# Mutating a helical minibinder against a Pedobacter sugar transporter

The target was a sugar transporter from Pedobacter, possibly a single domain of it: MKTRLFLFLLLSSFFAHAQLLEPVKWSYLSKKINNNEAEVYIKASIAPGWHIYAMQFNEPPMSTSFRFTPSPSYALIGKVREPKSVAKYDKNFKKNLYFFEKEVIFTQKVKLLKGKGSVNGVLEFMACNDKSCLPAKEVSFQIPVSR

The starting binder was a 94-residue minibinder: PPPSPAENAARAERRLEILERLALAVQKEMKAPPFQGILLYYIQKLAALAGAVDEAARRERERIVRAMLDFLDRYYRDGPGFERILSLIRALQD

Folding the sequences together gives this model.
């Protein structure tokens, strides 16, 4: 156990050190639409030369995806929306993959069931440049909303 | 009878041993950066579950291993390191 755990921790530290490259920054905003509805915005700011993969037409966990934590304070209206992505043939997958550069905003409409709340969840994404990909990773978010 | 704490520790140790060898094989032999990113993500999740003994953890380990096998079958047949990587993933099922 100790020796094997130590070796795995060393690999995880090396892997975690590579993870200190953070080419994507996530930010969040909410906007009240009316007394009962709001939209939450989830923005990726993407470093030059890097890209992330669209939600549609790509494989998980490479594709961007969202998992919202159920709460009595809100309900989801419809699905997450993404803008039109760029397509490029990928030799590894032998098909077109769809991606975003520079920035992208994902949007989710919610019904507000209480006066105040938080739209919480986890997103999953993978970032690549021309030469390499970082491992896919999960990011937790907590987006305040109010009537 | 339910496995003893020593048996659970030995199973966790074996899982971590296999995961370490798998991670090295993926990093060293696989010639497909997006596939490396995907498999290393799954390996990280399995490492976090290596010592868990509850039924939910067992089912999640099985789900992740199946996802890795399905991914190889669809996208990485006969690439560099395929047979070694496949063998190591299968060893996680034992």
């Amino acid at each position: 156990m100790k020796t094997r755990l130590f070796l795995f921790l060393l690999l995880s530290s090396f892997f975690a050190h590579a993870q200190l490259l953070e080419p994507v920054k996530w930010s969040y905003l909410s906007k009240k639409i009316n007394n009962n509805e709001a939209e939450v915005y989830i923005k990726a700011s993407i470093a030059p030369g890097w890209h992330i993969y669209a939600m549609q037409f790509n494989e998980p966990p490479m594709s961007t995806s969202f998992r919202f934590t159920p709460s009595p304070s809100y309900a989801l209206i419809g699905k997450v929306r993404e803008p039109k992505s760029v397509a490029k043939y990928d030799k590894n997958f032998k098909k077109n993959l769809y991606f975003f550069e520079k920035e992208v905003i994902f949007t989710q409409k919610v019904k507000l069931l209480k006066g105040k709340g938080s739209v919480n969840g986890v997103l999953e994404f993978m970032a690549c440049n021309d030469k390499s990909c970082l491992p896919a990773k999960e990011v937790s978010f907590q987006i305040p909303v109010s009537r | 009878p339910p496995p003893s704490p020593a048996e659970n520790a030995a199973r966790a140790e074996r899982r971590l041993e296999i995961l370490e060898r798998l991670a090295l094989a993926v990093q060293k032999e696989m010639k497909a950066p997006p596939f490396q990113g995907i498999l290393l993500y799954y390996i990280q999740k399995l490492a976090a579950l290596a010592g868990a003994v509850d039924e939910a953890a067992r089912r999640e380990r099985e789900r992740i291993v199946r996802a890795m096998l399905d991914f190889l079958d669809r996208y990485y047949r006969d690439g560099p390191g395929f047979e070694r990587i496949l063998s190591l993933i299968r060893a996680l099922q034992d």

The site combined a hydrophobic target helix bearing Leu7 and Phe15, loops presenting Glu59, Pro61, Met62, Asn92 and Phe93, and strands carrying Glu124, Met126 and Glu138. The binder laid its first helix against the target helix, ran its second across the loops and strands, and reached target Glu59 and Phe93 with its third.

All structures were computer models, and the effects on binding were predicted from them rather than measured. Each variant was made from, and compared with, the best design so far, called the working design.

## P33W and I38Y

The pair P33W and I38Y was predicted to be strongly deleterious. In the binder's second helix, Pro33 had rested against target Ser132 and Cys133, and Ile38 against target Pro61, Met62 and Met126. The variant could not be placed reliably on the target. The aromatic rings may have been too bulky, although neither was tested alone.

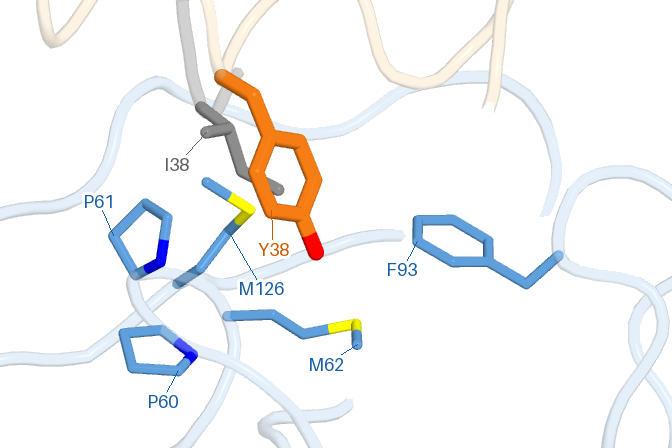
I38Y beside target Pro61, Met62 and Met126, with the old side chain gray, the new one orange and target residues blue. Here and below, any dashes link polar atoms that lie close in one sampled model; the text goes by what most predictions agree on, which may be fewer bonds.

## Q44R

Q44R was predicted to be neutral and was not kept. Glutamine and arginine both lay against target Phe15 from the second helix, and the added charge found no steady partner.

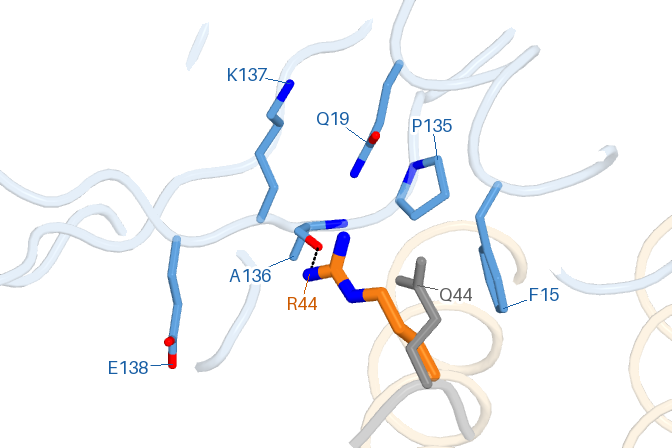
Q44R near target Phe15, Pro135 and Glu138.

## E20Y, K28R, P34H and G37A

Together, E20Y, K28R, P34H and G37A had a positive predicted effect, and this variant became the working design. In the first helix, binder Glu20 had touched target Leu7, whereas Tyr20 lay against target Leu10 and Leu11, a nonpolar surface that plausibly suited a ring better than a carboxylate. Binder position 28 made no steady contact before or after.

In the second helix, His34 kept proline's contacts with target Asn92 and Phe93, gave up Cys133 and added a hydrogen bond to target Asp90. Binder Ala37 met target Met126 and Cys133, where glycine had made a backbone hydrogen bond to target Ala136. Binder Ala23 and Gln27 also gained contact with target Phe14, and binder Ile43 with target Phe15. No single mutation could be credited.

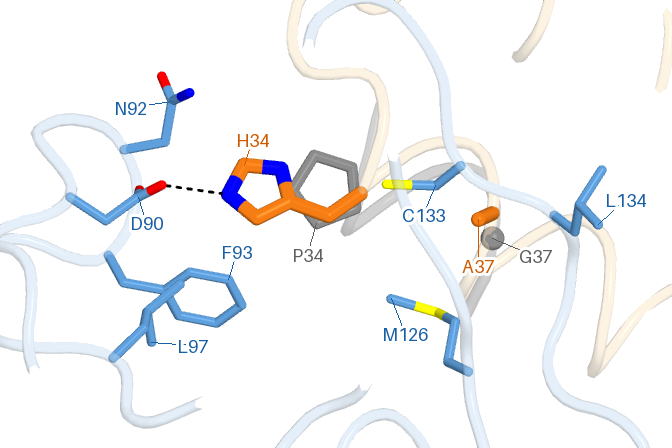
P34H and G37A among target Asp90, Asn92, Phe93, Met126 and Cys133.

## I38V

The predicted effect of I38V was negligible, so isoleucine stayed. The smaller valine still touched target Pro61 and exchanged target Met126 for Met62, apparently an even trade of nonpolar contacts.

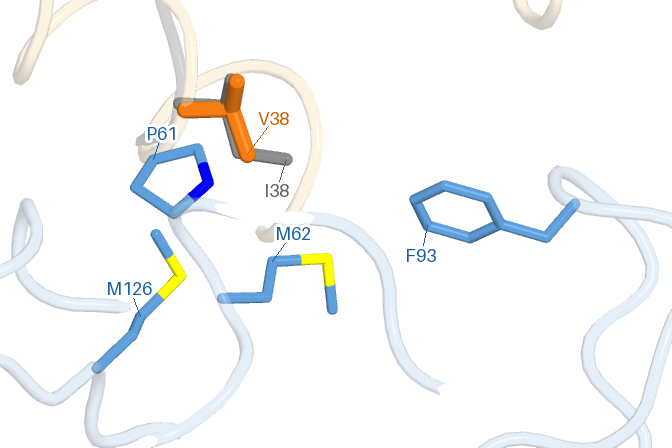
I38V with target Pro61, Met62, Phe93 and Met126.

## F35Y and I43A

Combining F35Y with I43A was predicted to be strongly deleterious. Binder Tyr35 retained phenylalanine's contacts with target Asn92 and Phe93 and added a hydrogen bond to the Asn92 backbone. Its neighbor His34, however, left target Asp90 for target Tyr53, while binder Ala43 scarcely reached target Phe15. Either the rearranged loop contacts or the lost hydrophobic bulk could have outweighed the new bond.

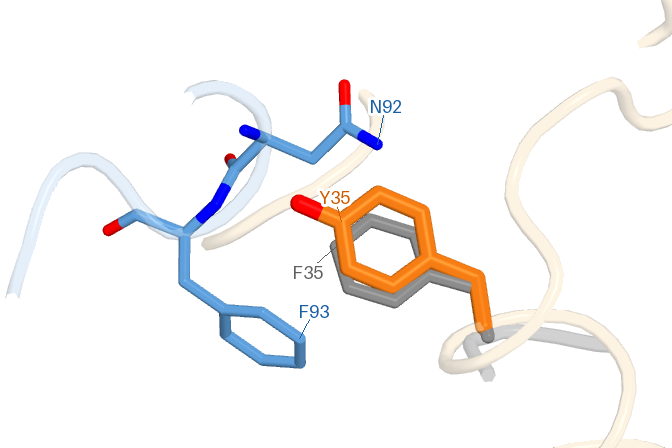
F35Y next to target Asn92 and Phe93.

## Q27I

Q27I, in the first helix, was predicted to be neutral and was set aside. Isoleucine met target Phe14 as glutamine had, but binder Ala23 lost contact with that ring, perhaps offsetting any hydrophobic gain.

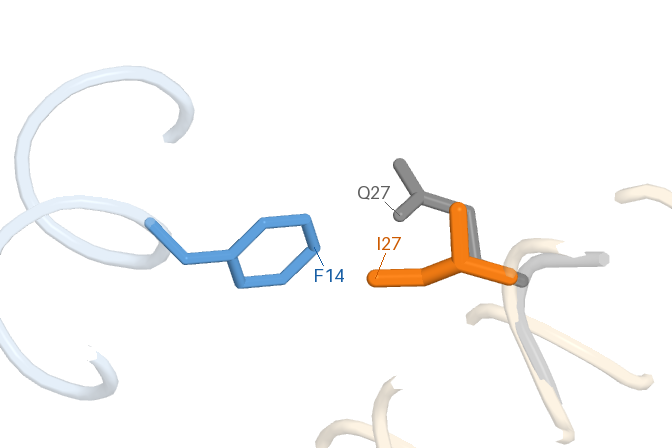
Q27I beside target Phe14.

## F35Y, L40K, Y42F and A47Q

For F35Y, L40K, Y42F and A47Q, all in the second helix, the predicted effect was strongly negative. Binder Phe35 had contacted target Asn92 and Phe93, while binder Leu40, Tyr42 and Ala47 had met target Phe15, Pro61 and, marginally, Leu11, respectively. No dependable binding mode emerged. A lysine charge beside target Phe15 was one plausible liability, but the cause remained unresolved.

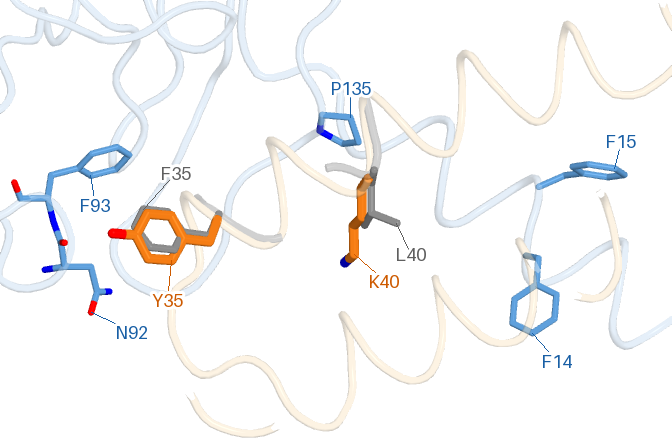
F35Y and L40K with target Phe14, Phe15, Asn92 and Phe93.

## Y41Q

On its own, Y41Q was predicted to be strongly deleterious. From the second helix, Tyr41 had lain against target Pro61, Glu124 and Ala136 and hydrogen-bonded to Glu124. Glutamine preserved that bond and added another to the target Ala136 backbone, but no longer nestled against Glu124, and binder Lys45 switched its salt bridge from target Glu138 to Glu124. Hydrogen bonding by a neutral amide apparently could not replace the ring.

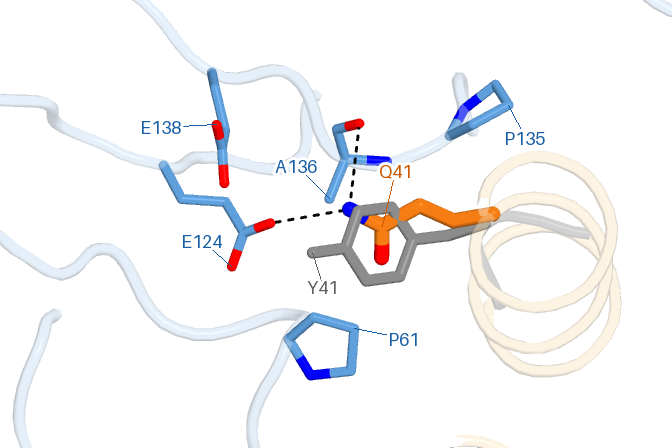
Y41Q among target Pro61, Glu124, Ala136 and Glu138.

## Y41R

Y41R was predicted to be beneficial and entered the working design. Like tyrosine, arginine touched target Pro61 and Ala136, but it also formed salt bridges with target Glu124 and Glu138. Binder Lys45 gained a salt bridge to target Glu124, and binder Tyr42 a hydrogen bond to the target Pro60 backbone. Taken with the glutamine result, this suggested that the acidic patch favored a large side chain, preferably a positively charged one.

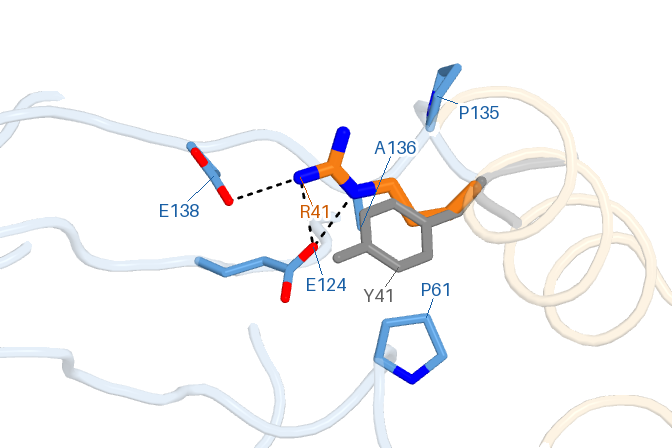
Y41R among target Pro61, Glu124, Ala136 and Glu138.

## N8Q

N8Q had no appreciable predicted effect and was not retained. Neither amide made steady contact with the target from this position early in the first helix.

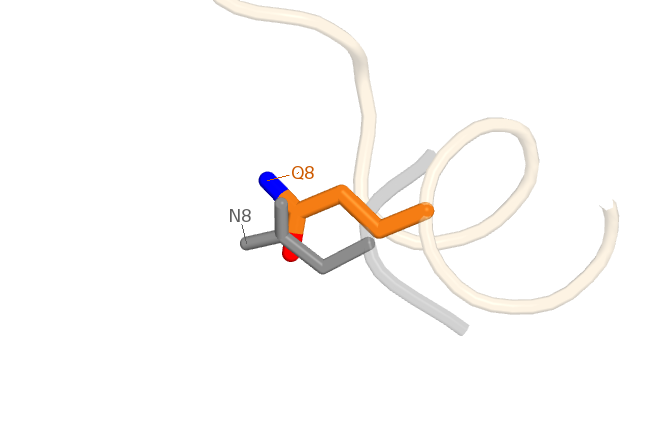
N8Q, with no target residue near enough to be drawn.

## H34W and I43V

The predicted effect of H34W with I43V was strongly negative. Binder His34 had sat among target Met62, Asp90, Asn92 and Phe93, hydrogen-bonded to Asp90. Tryptophan kept only Phe93 of these and reached target Lys131 and Cys133 instead. Because binder Val43 still touched target Phe15, losing the histidine was the likelier cause, though it was not isolated.

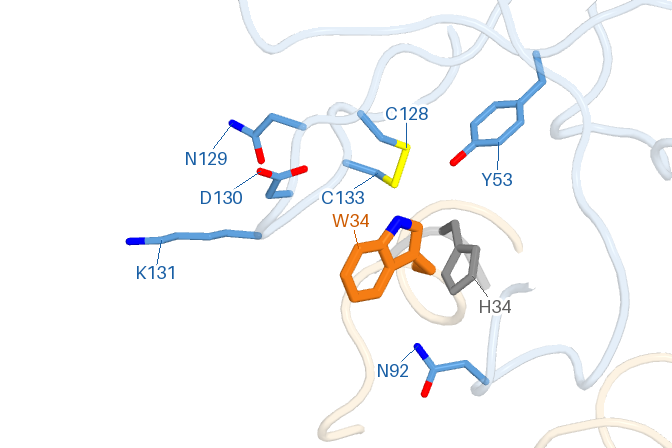
H34W near target Tyr53, Asn92, Lys131 and Cys133.

## Q27M

Q27M was predicted to be neutral, and glutamine remained. Methionine only grazed target Phe14, suggesting that glutamine's closer contact contributed little.

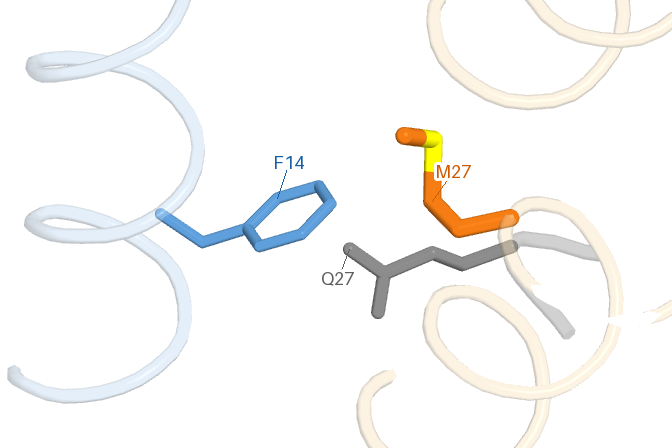
Q27M beside target Phe14.

## Q36R and A52G

Q36R and A52G were jointly predicted to be beneficial, and both were carried forward. Neither binder position 36, in the second helix, nor 52, in a loop, touched the target steadily before or after. The contacts did not explain the gain.

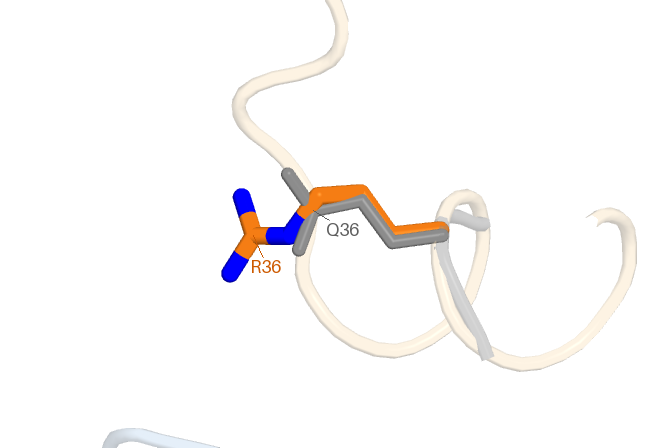
Q36R, with no target residue close enough to be shown.

## K45Y

K45Y had a strongly negative predicted effect. In the second helix, lysine's salt bridge with target Glu124 gave way to a tyrosine hydrogen bond, and binder His34 lost its hold on target Asp90. Positive charge again seemed to suit the acidic patch.

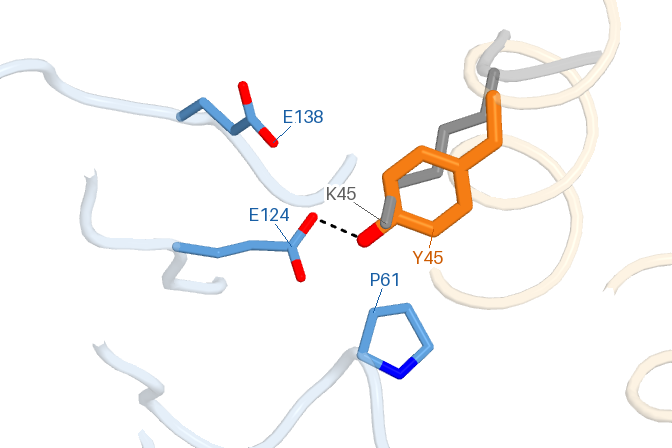
K45Y with target Pro61, Glu124 and Glu138.

## I38V and I43L

I38V with I43L was predicted to be deleterious. Binder Val38 kept isoleucine's contacts with target Pro61 and Met62. Binder Ile43 had brushed target Leu11 and Phe15, and leucine brushed only Phe15. The neutrality of I38V in an earlier background pointed tentatively to I43L, but these small contact changes explained little.

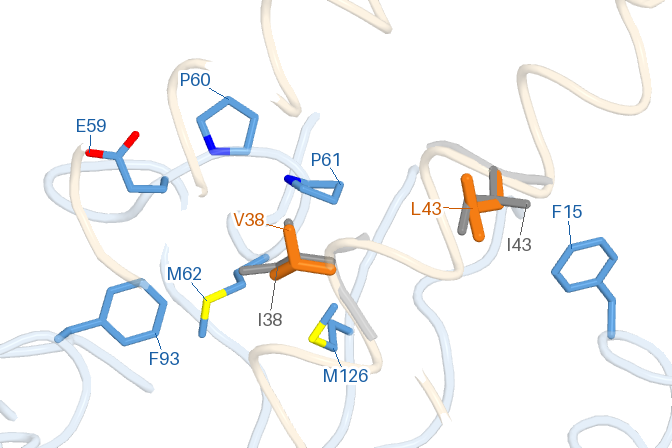
I38V and I43L with target Phe15, Pro61, Met62 and Met126.

## E17I, A23E, F35R and L40I

The combination of E17I, A23E, F35R and L40I was predicted to be strongly deleterious. Binder Glu17 had touched target Leu7, binder Ala23 and Leu40 had shared target Phe14, and binder Phe35 had lain against target Asn92 and Phe93. The variant had no reliable placement. Charges introduced at binder positions 23 and 35, both facing aromatic rings, may have been responsible.

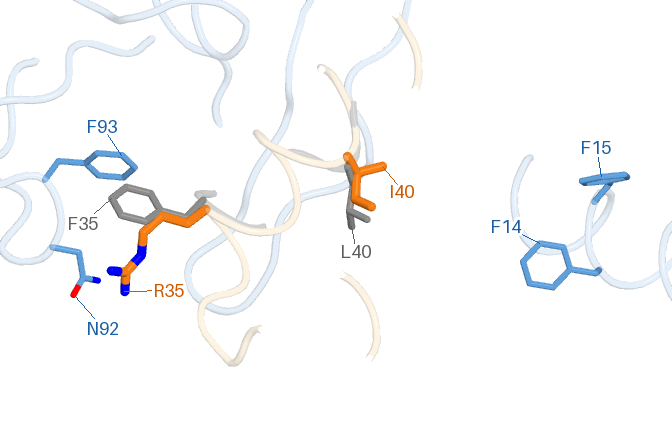
F35R and L40I with target Phe14, Phe15, Asn92 and Phe93.

## The resulting design

The best design, predicted to be far better than the start, carried E20Y, K28R, P34H, Q36R, G37A, Y41R and A52G: PPPSPAENAARAERRLEILYRLALAVQREMKAPHFRAILLRYIQKLAALAGGVDEAARRERERIVRAMLDFLDRYYRDGPGFERILSLIRALQD

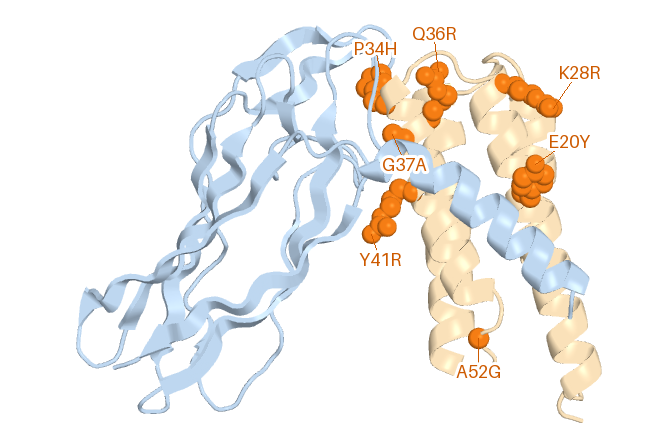
The whole complex, with the target pale blue, the binder pale orange and side chains that differ from the start as orange spheres.

## What the target wants from a binder

The predictions favored long, positively charged side chains facing target Glu124 and Glu138. Binder Arg41 and Lys45 had the clearest support, because single mutations tested both. At the target loops, the favored arrangement had binder His34 bonded to target Asp90, binder Phe35 against target Phe93, and a branched aliphatic residue at binder position 38 against target Pro61. Binder Ala37 fitted beside target Met126.

Along the target's hydrophobic helix, the preferred design placed binder Tyr20, Ala23 and Leu40, although these were only varied in combinations. Binder Arg74 and Tyr75 engaged target Glu59 but were never tested, while binder positions 8, 27 and 44 tolerated the substitutions tried.

The predictions argued against glutamine at binder position 41 and tyrosine at 45, even though both made hydrogen bonds. With less certainty, they also disfavored bulky aromatics at binder positions 33, 34 and 38, new charges against the target's phenylalanines, and replacement of binder Phe35 or Ile43.